# Mutating a minibinder against a DUF1905 domain-containing protein

The target is a DUF1905 domain-containing protein from Actinomycetes.

Target sequence: MAVEFRGTVRQWRDDKPGGLAVVDVPADLVGQLGGRRQMRVSGTLEGAPFAGSTMLVAGGGLCVGVSRAALRAAGASVGDDVDLSISPAAGESGTRSHA

Starting minibinder sequence: PRSLWDRLSPEQKRQLDELVEEARRRPSRRALIRAFRRILGLPPEEAEIFSSQFWMGLQFFGDVPDTPEGAAEREAFFRFLFRQVARARRARAR

Computed backbone of the complex, before any changes:
């Protein structure tokens, strides 16, 4: 089931500009992602096809990692407000650990 | 200034270096959580945050050259991770 929200693109590490960006998942939507705390997700970013991963943030919520390539494909930059539509990626529960 | 990184013993820092190399070879999220709990003495919820963000960072470990600058970058990353733990502690204390 897709989770849809709008958020601000921020850099993950304040000391590493040009690195991975993230968008925070609104706290009230976190449960709709199925309770996994780190998972691959897919959907759209500003309407463009998107794949990424979630991770835990301080304070107990989740954010979505967004590569610089994904931002370019969506025509977005760090600091922009963007629309995300994401769901757990196909095969997430059967992730191969030995690839 | 006092960072959780600065409180670590040389042995703990050595153990973290070994864990990083092992995690590159055989990535296992559950194993990382257990190792961070053991090495750092973190409660489970803090170890989960630390390891989740560490795991995300492994996707970029090829960006850290084997030089003095690379060693400084690794330290900066661990200091960043400890800042996330400190933020989590402050959030719980409220």
């Amino acid at each position: 089931m897709a989770v849809e929200f709008r958020g601000t693109v921020r850099q993950w590490r304040d000391d590493k500009p040009g690195g991975l960006a993230v968008v925070d998942v609104p706290a009230d939507l976190v449960g709709q992602l199925g309770g996994r705390r780190q998972m691959r997700v897919s959907g759209t970013l500003e309407g463009a096809p998107f794949a990424g991963s979630t991770m835990l943030v301080a304070g107990g919520g989740l954010c979505v990692g967004v590569s610089r390539a994904a931002l370019r494909a969506a025509g977005a930059s760090v600091g922009d407000d963007v629309d995300l539509s994401i769901s757990p990626a196909a095969g997430e529960s059967g992730t191969r650990s030995h690839a | 200034p006092r960072s959780l990184w600065d409180r670590l013993s040389p042995e703990q820092k050595r153990q973290l270096d070994e864990l990083v190399e092992e995690a590159r070879r055989r990535p296992s999220r559950r194993a990382l959580i257990r190792a961070f709990r053991r090495i750092l003495g973190l409660p489970p919820e803090e170890a989960e945050i630390f390891s989740s963000q560490f795991w995300m960072g492994l996707q970029f470990f090829g960006d850290v050259p084997d030089t003095p600058e690379g060693a400084a970058e690794r330290e900066a990353f661990f200091r960043f991770l400890f800042r996330q733990v400190a933020r989590a502690r402050r959030a719980r204390a409220r």

Nothing here comes from a binding experiment: the structures and the outcomes were all computed.

## 1. Mutant Q53W

Gln53, in the binder's third helix, hydrogen-bonded to the target's Trp12 and to the backbone of Leu56, and lay against Met55. Replacing it with tryptophan made predicted affinity fall steeply, so the starting design remained the running best.

The mutant had no reliable binding pose. Glutamine's amide can both donate and accept hydrogen bonds at the end of a slender arm, and a rigid indole probably could not reproduce that fit.

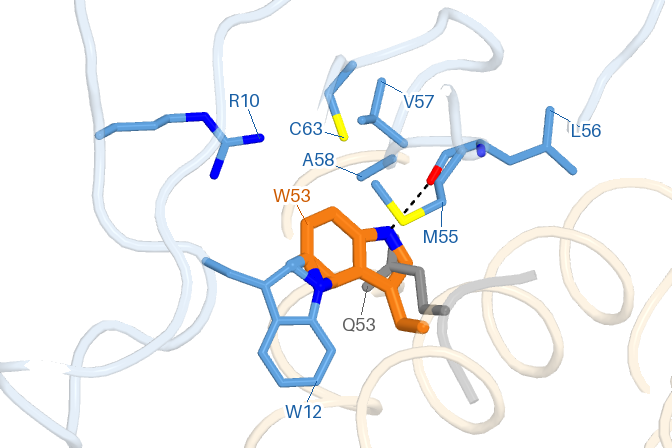
Binder mutation Q53W near target Trp12, Met55 and Leu56, with the old side chain in gray, the new one in orange and target residues in blue. These views use one predicted model apiece and draw its polar contacts as dashes; the text goes by what most predictions agree on, which may be fewer bonds.

## 2. Mutant Q53V

The same glutamine, which reached target Trp12, Met55 and Leu56, became a small, branched valine. This mutant scored far below the running best and was dropped.

Again the model could not place the binder with confidence. Excess bulk cannot explain both results, but valine and tryptophan both lack the amide, which suggests that glutamine's reach and hydrogen bonding mattered.

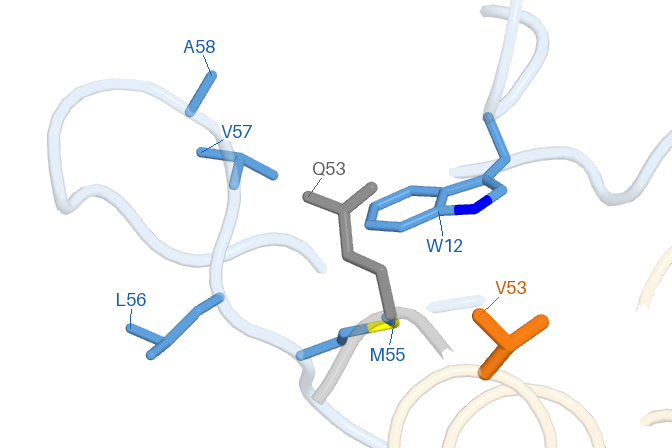
Q53V shown with target Trp12 and the stretch from Met55 to Ala58.

## 3. Mutant W55N

Binder Trp55, also in the third helix, rested against target Gln38 and was changed to asparagine. Predicted affinity stayed about level, and the running best kept its tryptophan.

Asn55 only grazed Gln38. Since most of that contact could go at no clear cost, the large ring apparently contributed little.

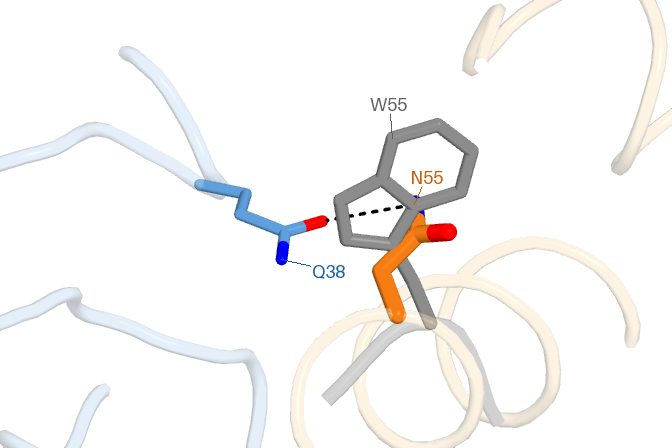
W55N beside target Gln38.

## 4. Mutant F80E

In the binder's fourth helix, Phe80 sat against Trp12 and Arg13 of a target loop. With glutamate in its place, the binder was far less likely to bind, by the model, and the mutation was discarded.

No dependable pose emerged. Glutamate could in principle pair with Arg13, but it gives up a flat, nonpolar face and brings negative charge near target Asp14 and Asp15. Either could have hurt.

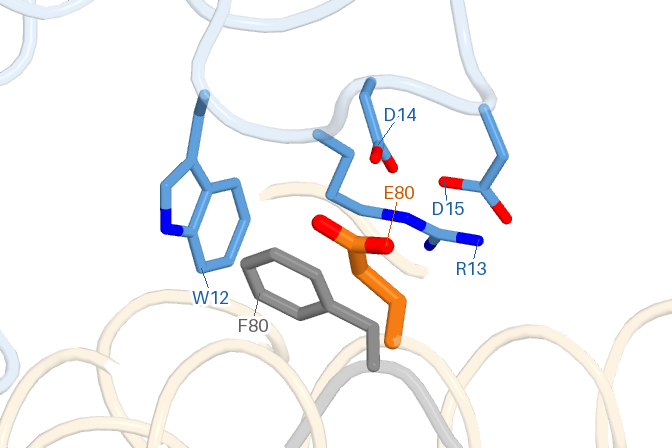
F80E overlaid on the earlier design's pose, with target Trp12, Arg13, Asp14 and Asp15.

## 5. Mutant F80M

Methionine, hydrophobic and flexible, next replaced the binder's Phe80 ring against target Trp12 and Arg13. The predicted effect was strongly negative, and phenylalanine stayed.

The binder's placement was again uncertain, so being nonpolar did not seem to be enough here. An aromatic ring can lie against both an indole and an arginine's guanidinium group in ways a thin chain cannot.

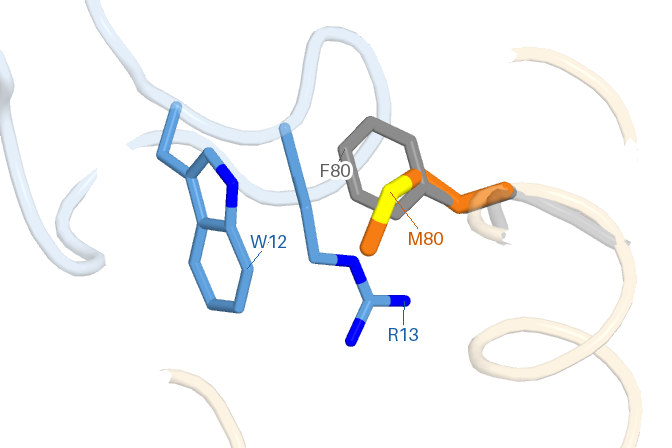
F80M superimposed on the earlier design's pose, next to target Trp12 and Arg13.

## 6. Mutant Q84I

Gln84, one turn further along the binder's fourth helix, only brushed target Ala58. The isoleucine mutant underperformed the running best in silico by a wide margin and was not kept.

It yielded no trustworthy pose. So faint an original contact does not explain a loss of this size, although a side chain branched next to the backbone may have fitted the helix poorly.

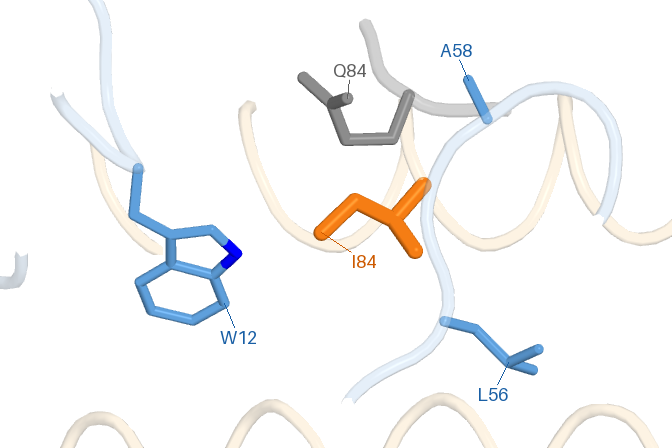
Q84I with target Trp12, Leu56 and Ala58.

## 7. Mutant F80W

Binder Phe80, the neighbor of target Trp12 and Arg13, was enlarged to tryptophan. Predicted affinity fell sharply, leaving the running best unchanged.

Trp80 still lay against Trp12 and Arg13, and it also touched Asp15 and hydrogen-bonded to Asp14. Elsewhere, binder Arg83 gained a salt bridge to target Asp15, while binder Ala88 lost contact with target Ala58. The larger ring may have nudged the helix out of position, but the contacts alone do not account for the drop. A richer set of contacts did not make a better design.

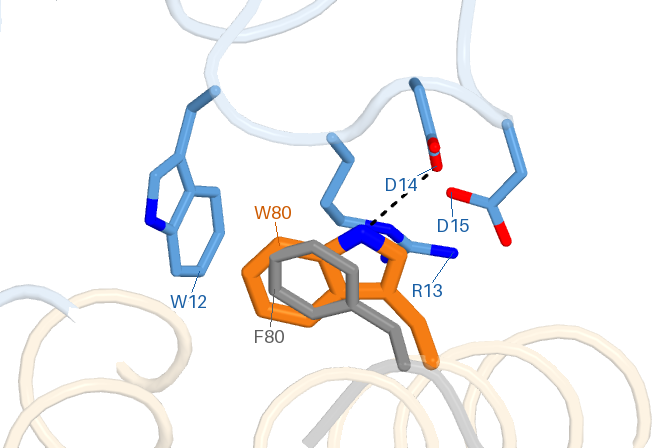
F80W alongside the target loop from Trp12 to Asp15.

## 8. Mutant S52Y

Ser52, in the binder's third helix, hydrogen-bonded to target Gln38 through both its backbone and its side chain. It also nestled against target Leu56 and hydrogen-bonded to that residue's backbone. Tyrosine here scored far below the running best and was rejected.

The model found no convincing pose. Tyrosine keeps a hydroxyl but holds it much farther out, on a ring that probably had no room where the helix met the target's strand.

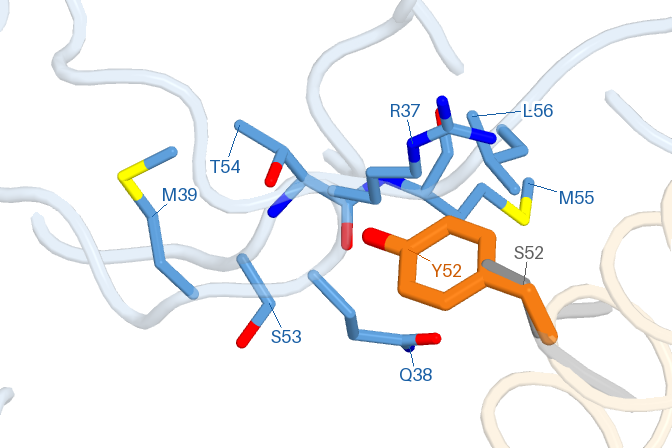
S52Y laid over the earlier design's pose, among target residues including Gln38, Met55 and Leu56.

## 9. Mutant E73V

Binder Glu73, in the fourth helix, formed salt bridges with target Arg13 and Lys16. Swapping it for valine had a large negative predicted effect, so glutamate was retained.

The complex could no longer be modelled with confidence. Valine is short and uncharged, and it presumably left this basic part of the loop without a partner. It is also a weaker helix former than glutamate.

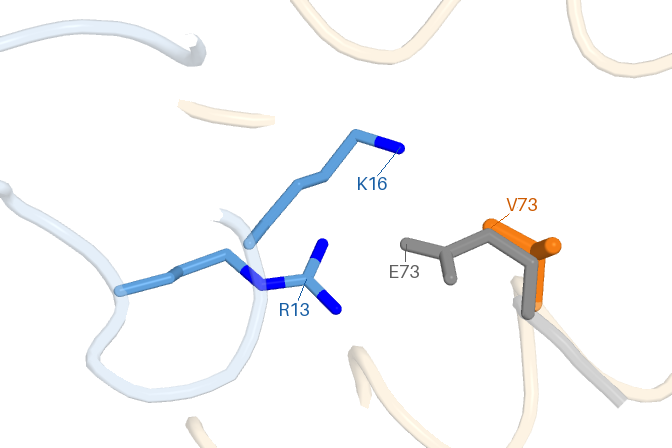
E73V placed on the earlier design's pose, with target Arg13 and Lys16.

## 10. Mutant F77I

Phe77 of the binder's fourth helix shared target Trp12 and Arg13 with Phe80, and was mutated to isoleucine. By the model, this mutant was much less likely to bind, and it went no further.

There was no well-defined pose to inspect. Isoleucine preserves hydrophobicity but is shorter and branched, so the loss of a broad aromatic face is a plausible cause.

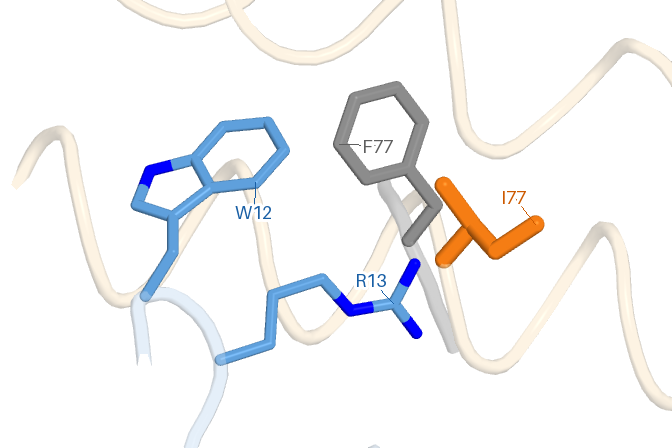
F77I overlaid on the earlier design's pose, beside target Trp12 and Arg13.

## 11. Mutant F61Y

Phe61, in the binder's third helix, had no consistent contact with the target. Tyrosine added a hydroxyl to its ring. The mutant outperformed the starting design in silico and became the running best, so F61Y was carried forward.

Tyr61 lay against target Arg13 and Lys16. In addition, binder Arg29 hydrogen-bonded to the backbone of target Gln38, and binder Gln53 now pressed against target Trp12. The hydroxyl probably gave the ring a longer, polar tip suited to the basic loop while preserving its shape.

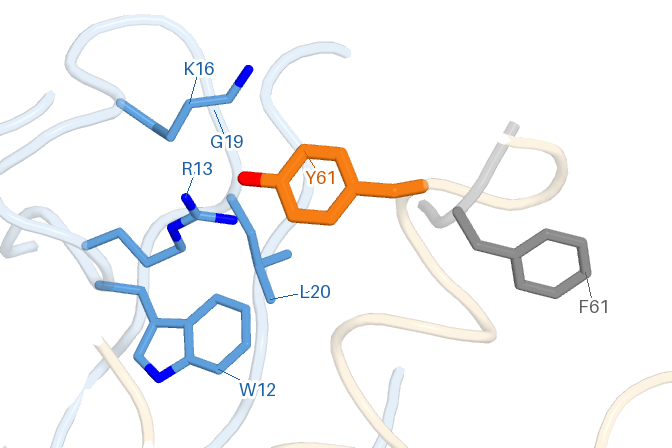
F61Y with target residues including Trp12, Arg13, Lys16 and Leu20.

## 12. Mutant Q84E

On the F61Y background, binder Gln84, with its marginal contact to target Ala58, became glutamate. The predicted effect was roughly neutral, and the mutation was not adopted.

Glu84 likewise just skimmed Ala58, and binder Arg29 lost its hydrogen bond to the target's Gln38 backbone. Glutamate has nearly the shape of glutamine, unlike the isoleucine tried earlier. This position may therefore need a flexible, polar side chain more than any particular contact.

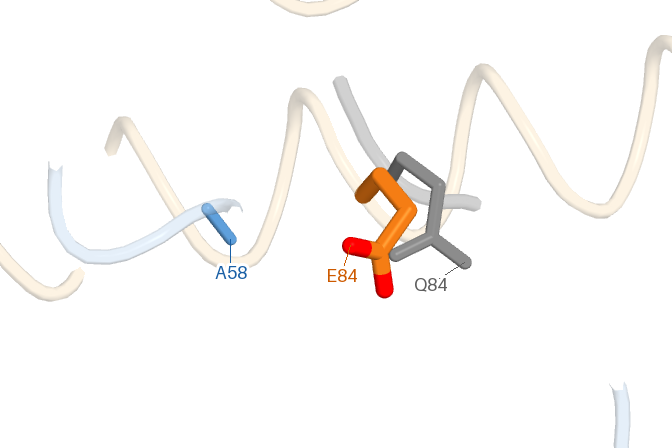
Q84E near target Ala58.

## 13. Mutant S52W

In the running best, binder Ser52 sat against target Leu56 and hydrogen-bonded to its backbone. When tryptophan took its place, predicted affinity fell a long way, and serine was kept.

No credible pose was obtained. As with tyrosine, a large ring probably crowded the target's strand and removed the short-range hydroxyl. Only large replacements were tried, so size and hydrogen bonding cannot be separated.

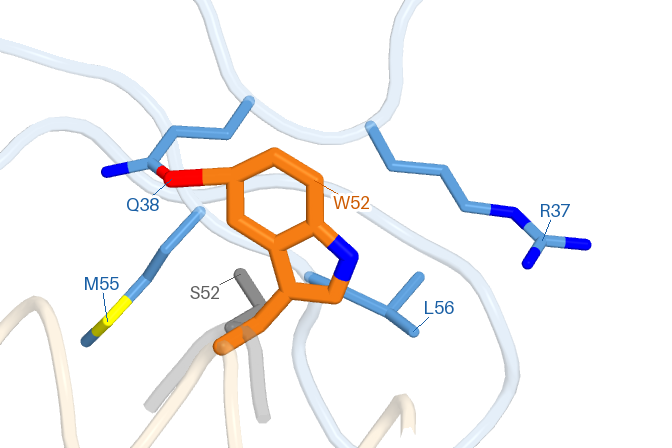
S52W with target Arg37, Gln38, Met55 and Leu56.

## 14. Mutant F80L

Leucine was substituted for binder Phe80, which lay against target Trp12 and Arg13. The mutant underperformed heavily in silico and did not displace the running best.

Its position on the target was unresolved. Glutamate, methionine, tryptophan and leucine had now all scored far below phenylalanine, suggesting a need for an aromatic ring of just that size.

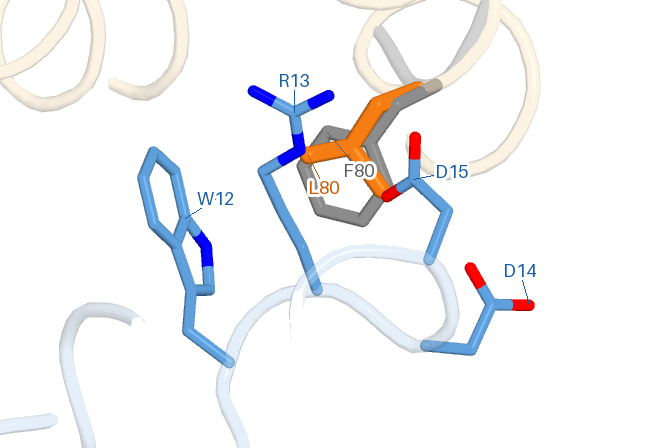
F80L superimposed on the earlier design's pose, with target Trp12 through Asp15.

## 15. Mutant R83Y

Arg83, in the binder's fourth helix, made a salt bridge with target Asp14. Changing it to tyrosine left the binder far less likely to bind, by the model, so arginine stayed.

The prediction did not settle on a reliable pose. Tyrosine can donate a hydrogen bond, but it lacks the positive charge that probably suited the acidic Asp14 and Asp15.

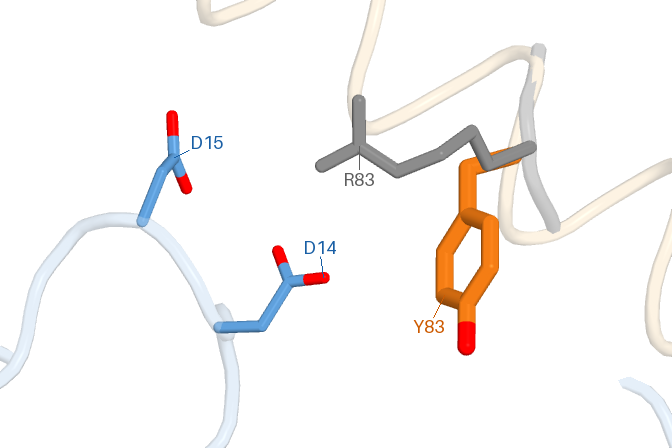
R83Y laid over the earlier design's pose, next to target Asp14 and Asp15.

## 16. Mutant R30M

Arg30, in the binder's second helix, made no lasting contact with the target and was replaced by methionine. This mutant scored about even with the running best and was set aside.

Met30 found no regular partner either, which probably explains the indifference. At target Gln38, the backbone of binder Ser52 gained a hydrogen bond while binder Arg29 lost one.

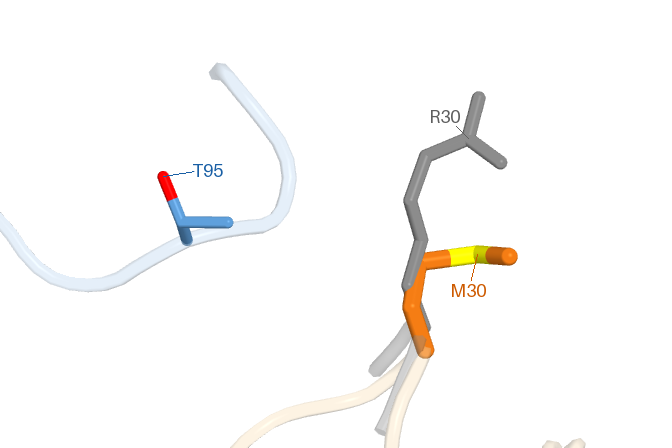
R30M with target Thr95.

## 17. Mutant I49V

Ile49, in the binder's third helix, leaned on target Leu56 and Ala58. Valine shortened it by one carbon. Predicted affinity rose, and this mutant, carrying both F61Y and I49V, became the running best.

Val49 touched Val57 as well as Leu56 and Ala58. Binder Glu45 gained a salt bridge to target Arg36, and the backbone of binder Ser52 hydrogen-bonded to target Gln38. Meanwhile, binder Glu48 lost its salt bridge and packing with target Arg37, and binder Gln53 lost its hydrogen bond to target Trp12. The smaller side chain may have let the helix settle differently along the strand, though no single contact can be credited.

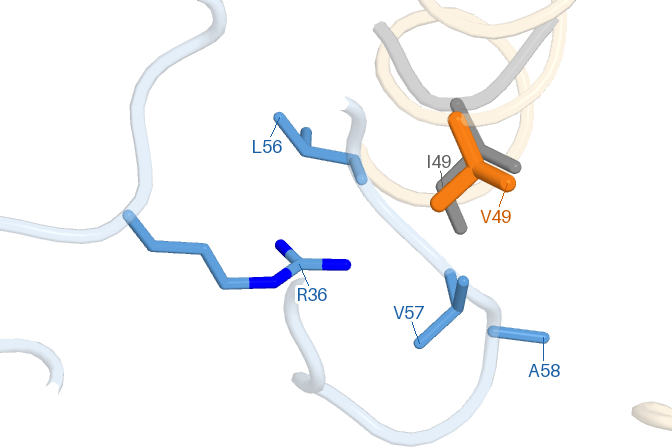
I49V with target Arg36, Leu56, Val57 and Ala58.

## 18. Mutant L32S

Leu32, in the binder's second helix, had no persistent target contact and was mutated to serine. The predicted effect was negative, and leucine was retained.

Ser32 did not engage the target either, so the interface contacts offer no explanation. A small polar residue may have weakened the helix or the binder's internal packing.

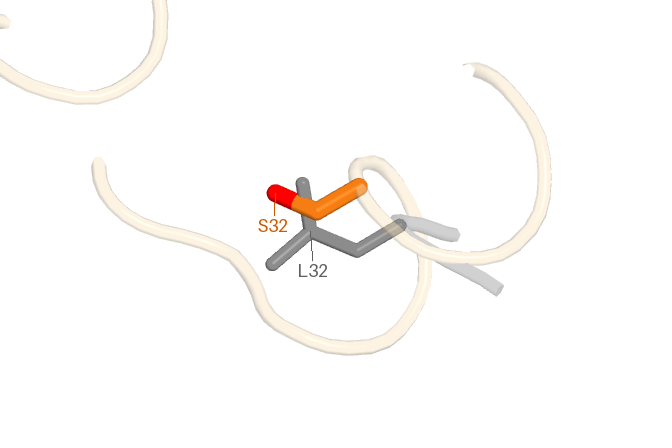
L32S, with no target residue close enough to be drawn.

## The resulting design

The best design overall was the mutant from step 17, carrying I49V and F61Y. It far outperformed the starting design in silico, and its interface was predicted with confidence.

Final sequence: PRSLWDRLSPEQKRQLDELVEEARRRPSRRALIRAFRRILGLPPEEAEVFSSQFWMGLQFYGDVPDTPEGAAEREAFFRFLFRQVARARRARAR

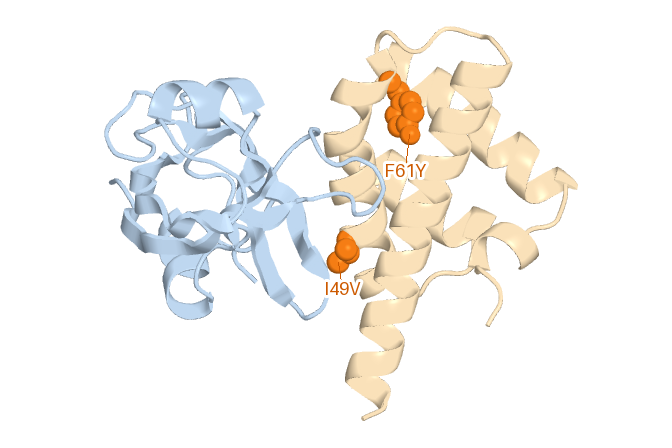
The whole final complex, with the target in pale blue, the binder in pale orange and the side chains that differ from the start as orange spheres.

## What this target wants from a binder

Along the target strand from Met55 to Ala58, the predictions favored a close fit from the binder's third helix. That meant a compact hydrophobic valine at 49, a small serine at 52 and glutamine at 53, with the latter two hydrogen-bonding to the backbone of target Leu56. Binder Met56 covered target Trp12, Leu20, Ser53 and Met55, and binder Phe60 met Leu20, but neither was tested by mutation.

At the target loop from Trp12 to Lys16, they favored aromatic rings flanked by complementary charges. Binder Phe77 and Phe80 lay against Trp12 and Arg13, and binder Tyr61 hydrogen-bonded to Arg13 in the final model. An acidic side chain at binder position 73 paired with Lys16, and a basic one at 83 paired with Asp14 and Asp15.

The predictions argued against large rings at binder positions 52 and 53, valine at 53, any of the tested replacements for Phe77 or Phe80, and removing the charge at 73 or 83. Isoleucine at 84 and serine at 32 were also disfavored, despite little or no target contact at those positions. Asparagine at 55, methionine at 30 and glutamate at 84 were tolerated. Both predicted gains came from minimal changes: one added hydroxyl and one carbon removed.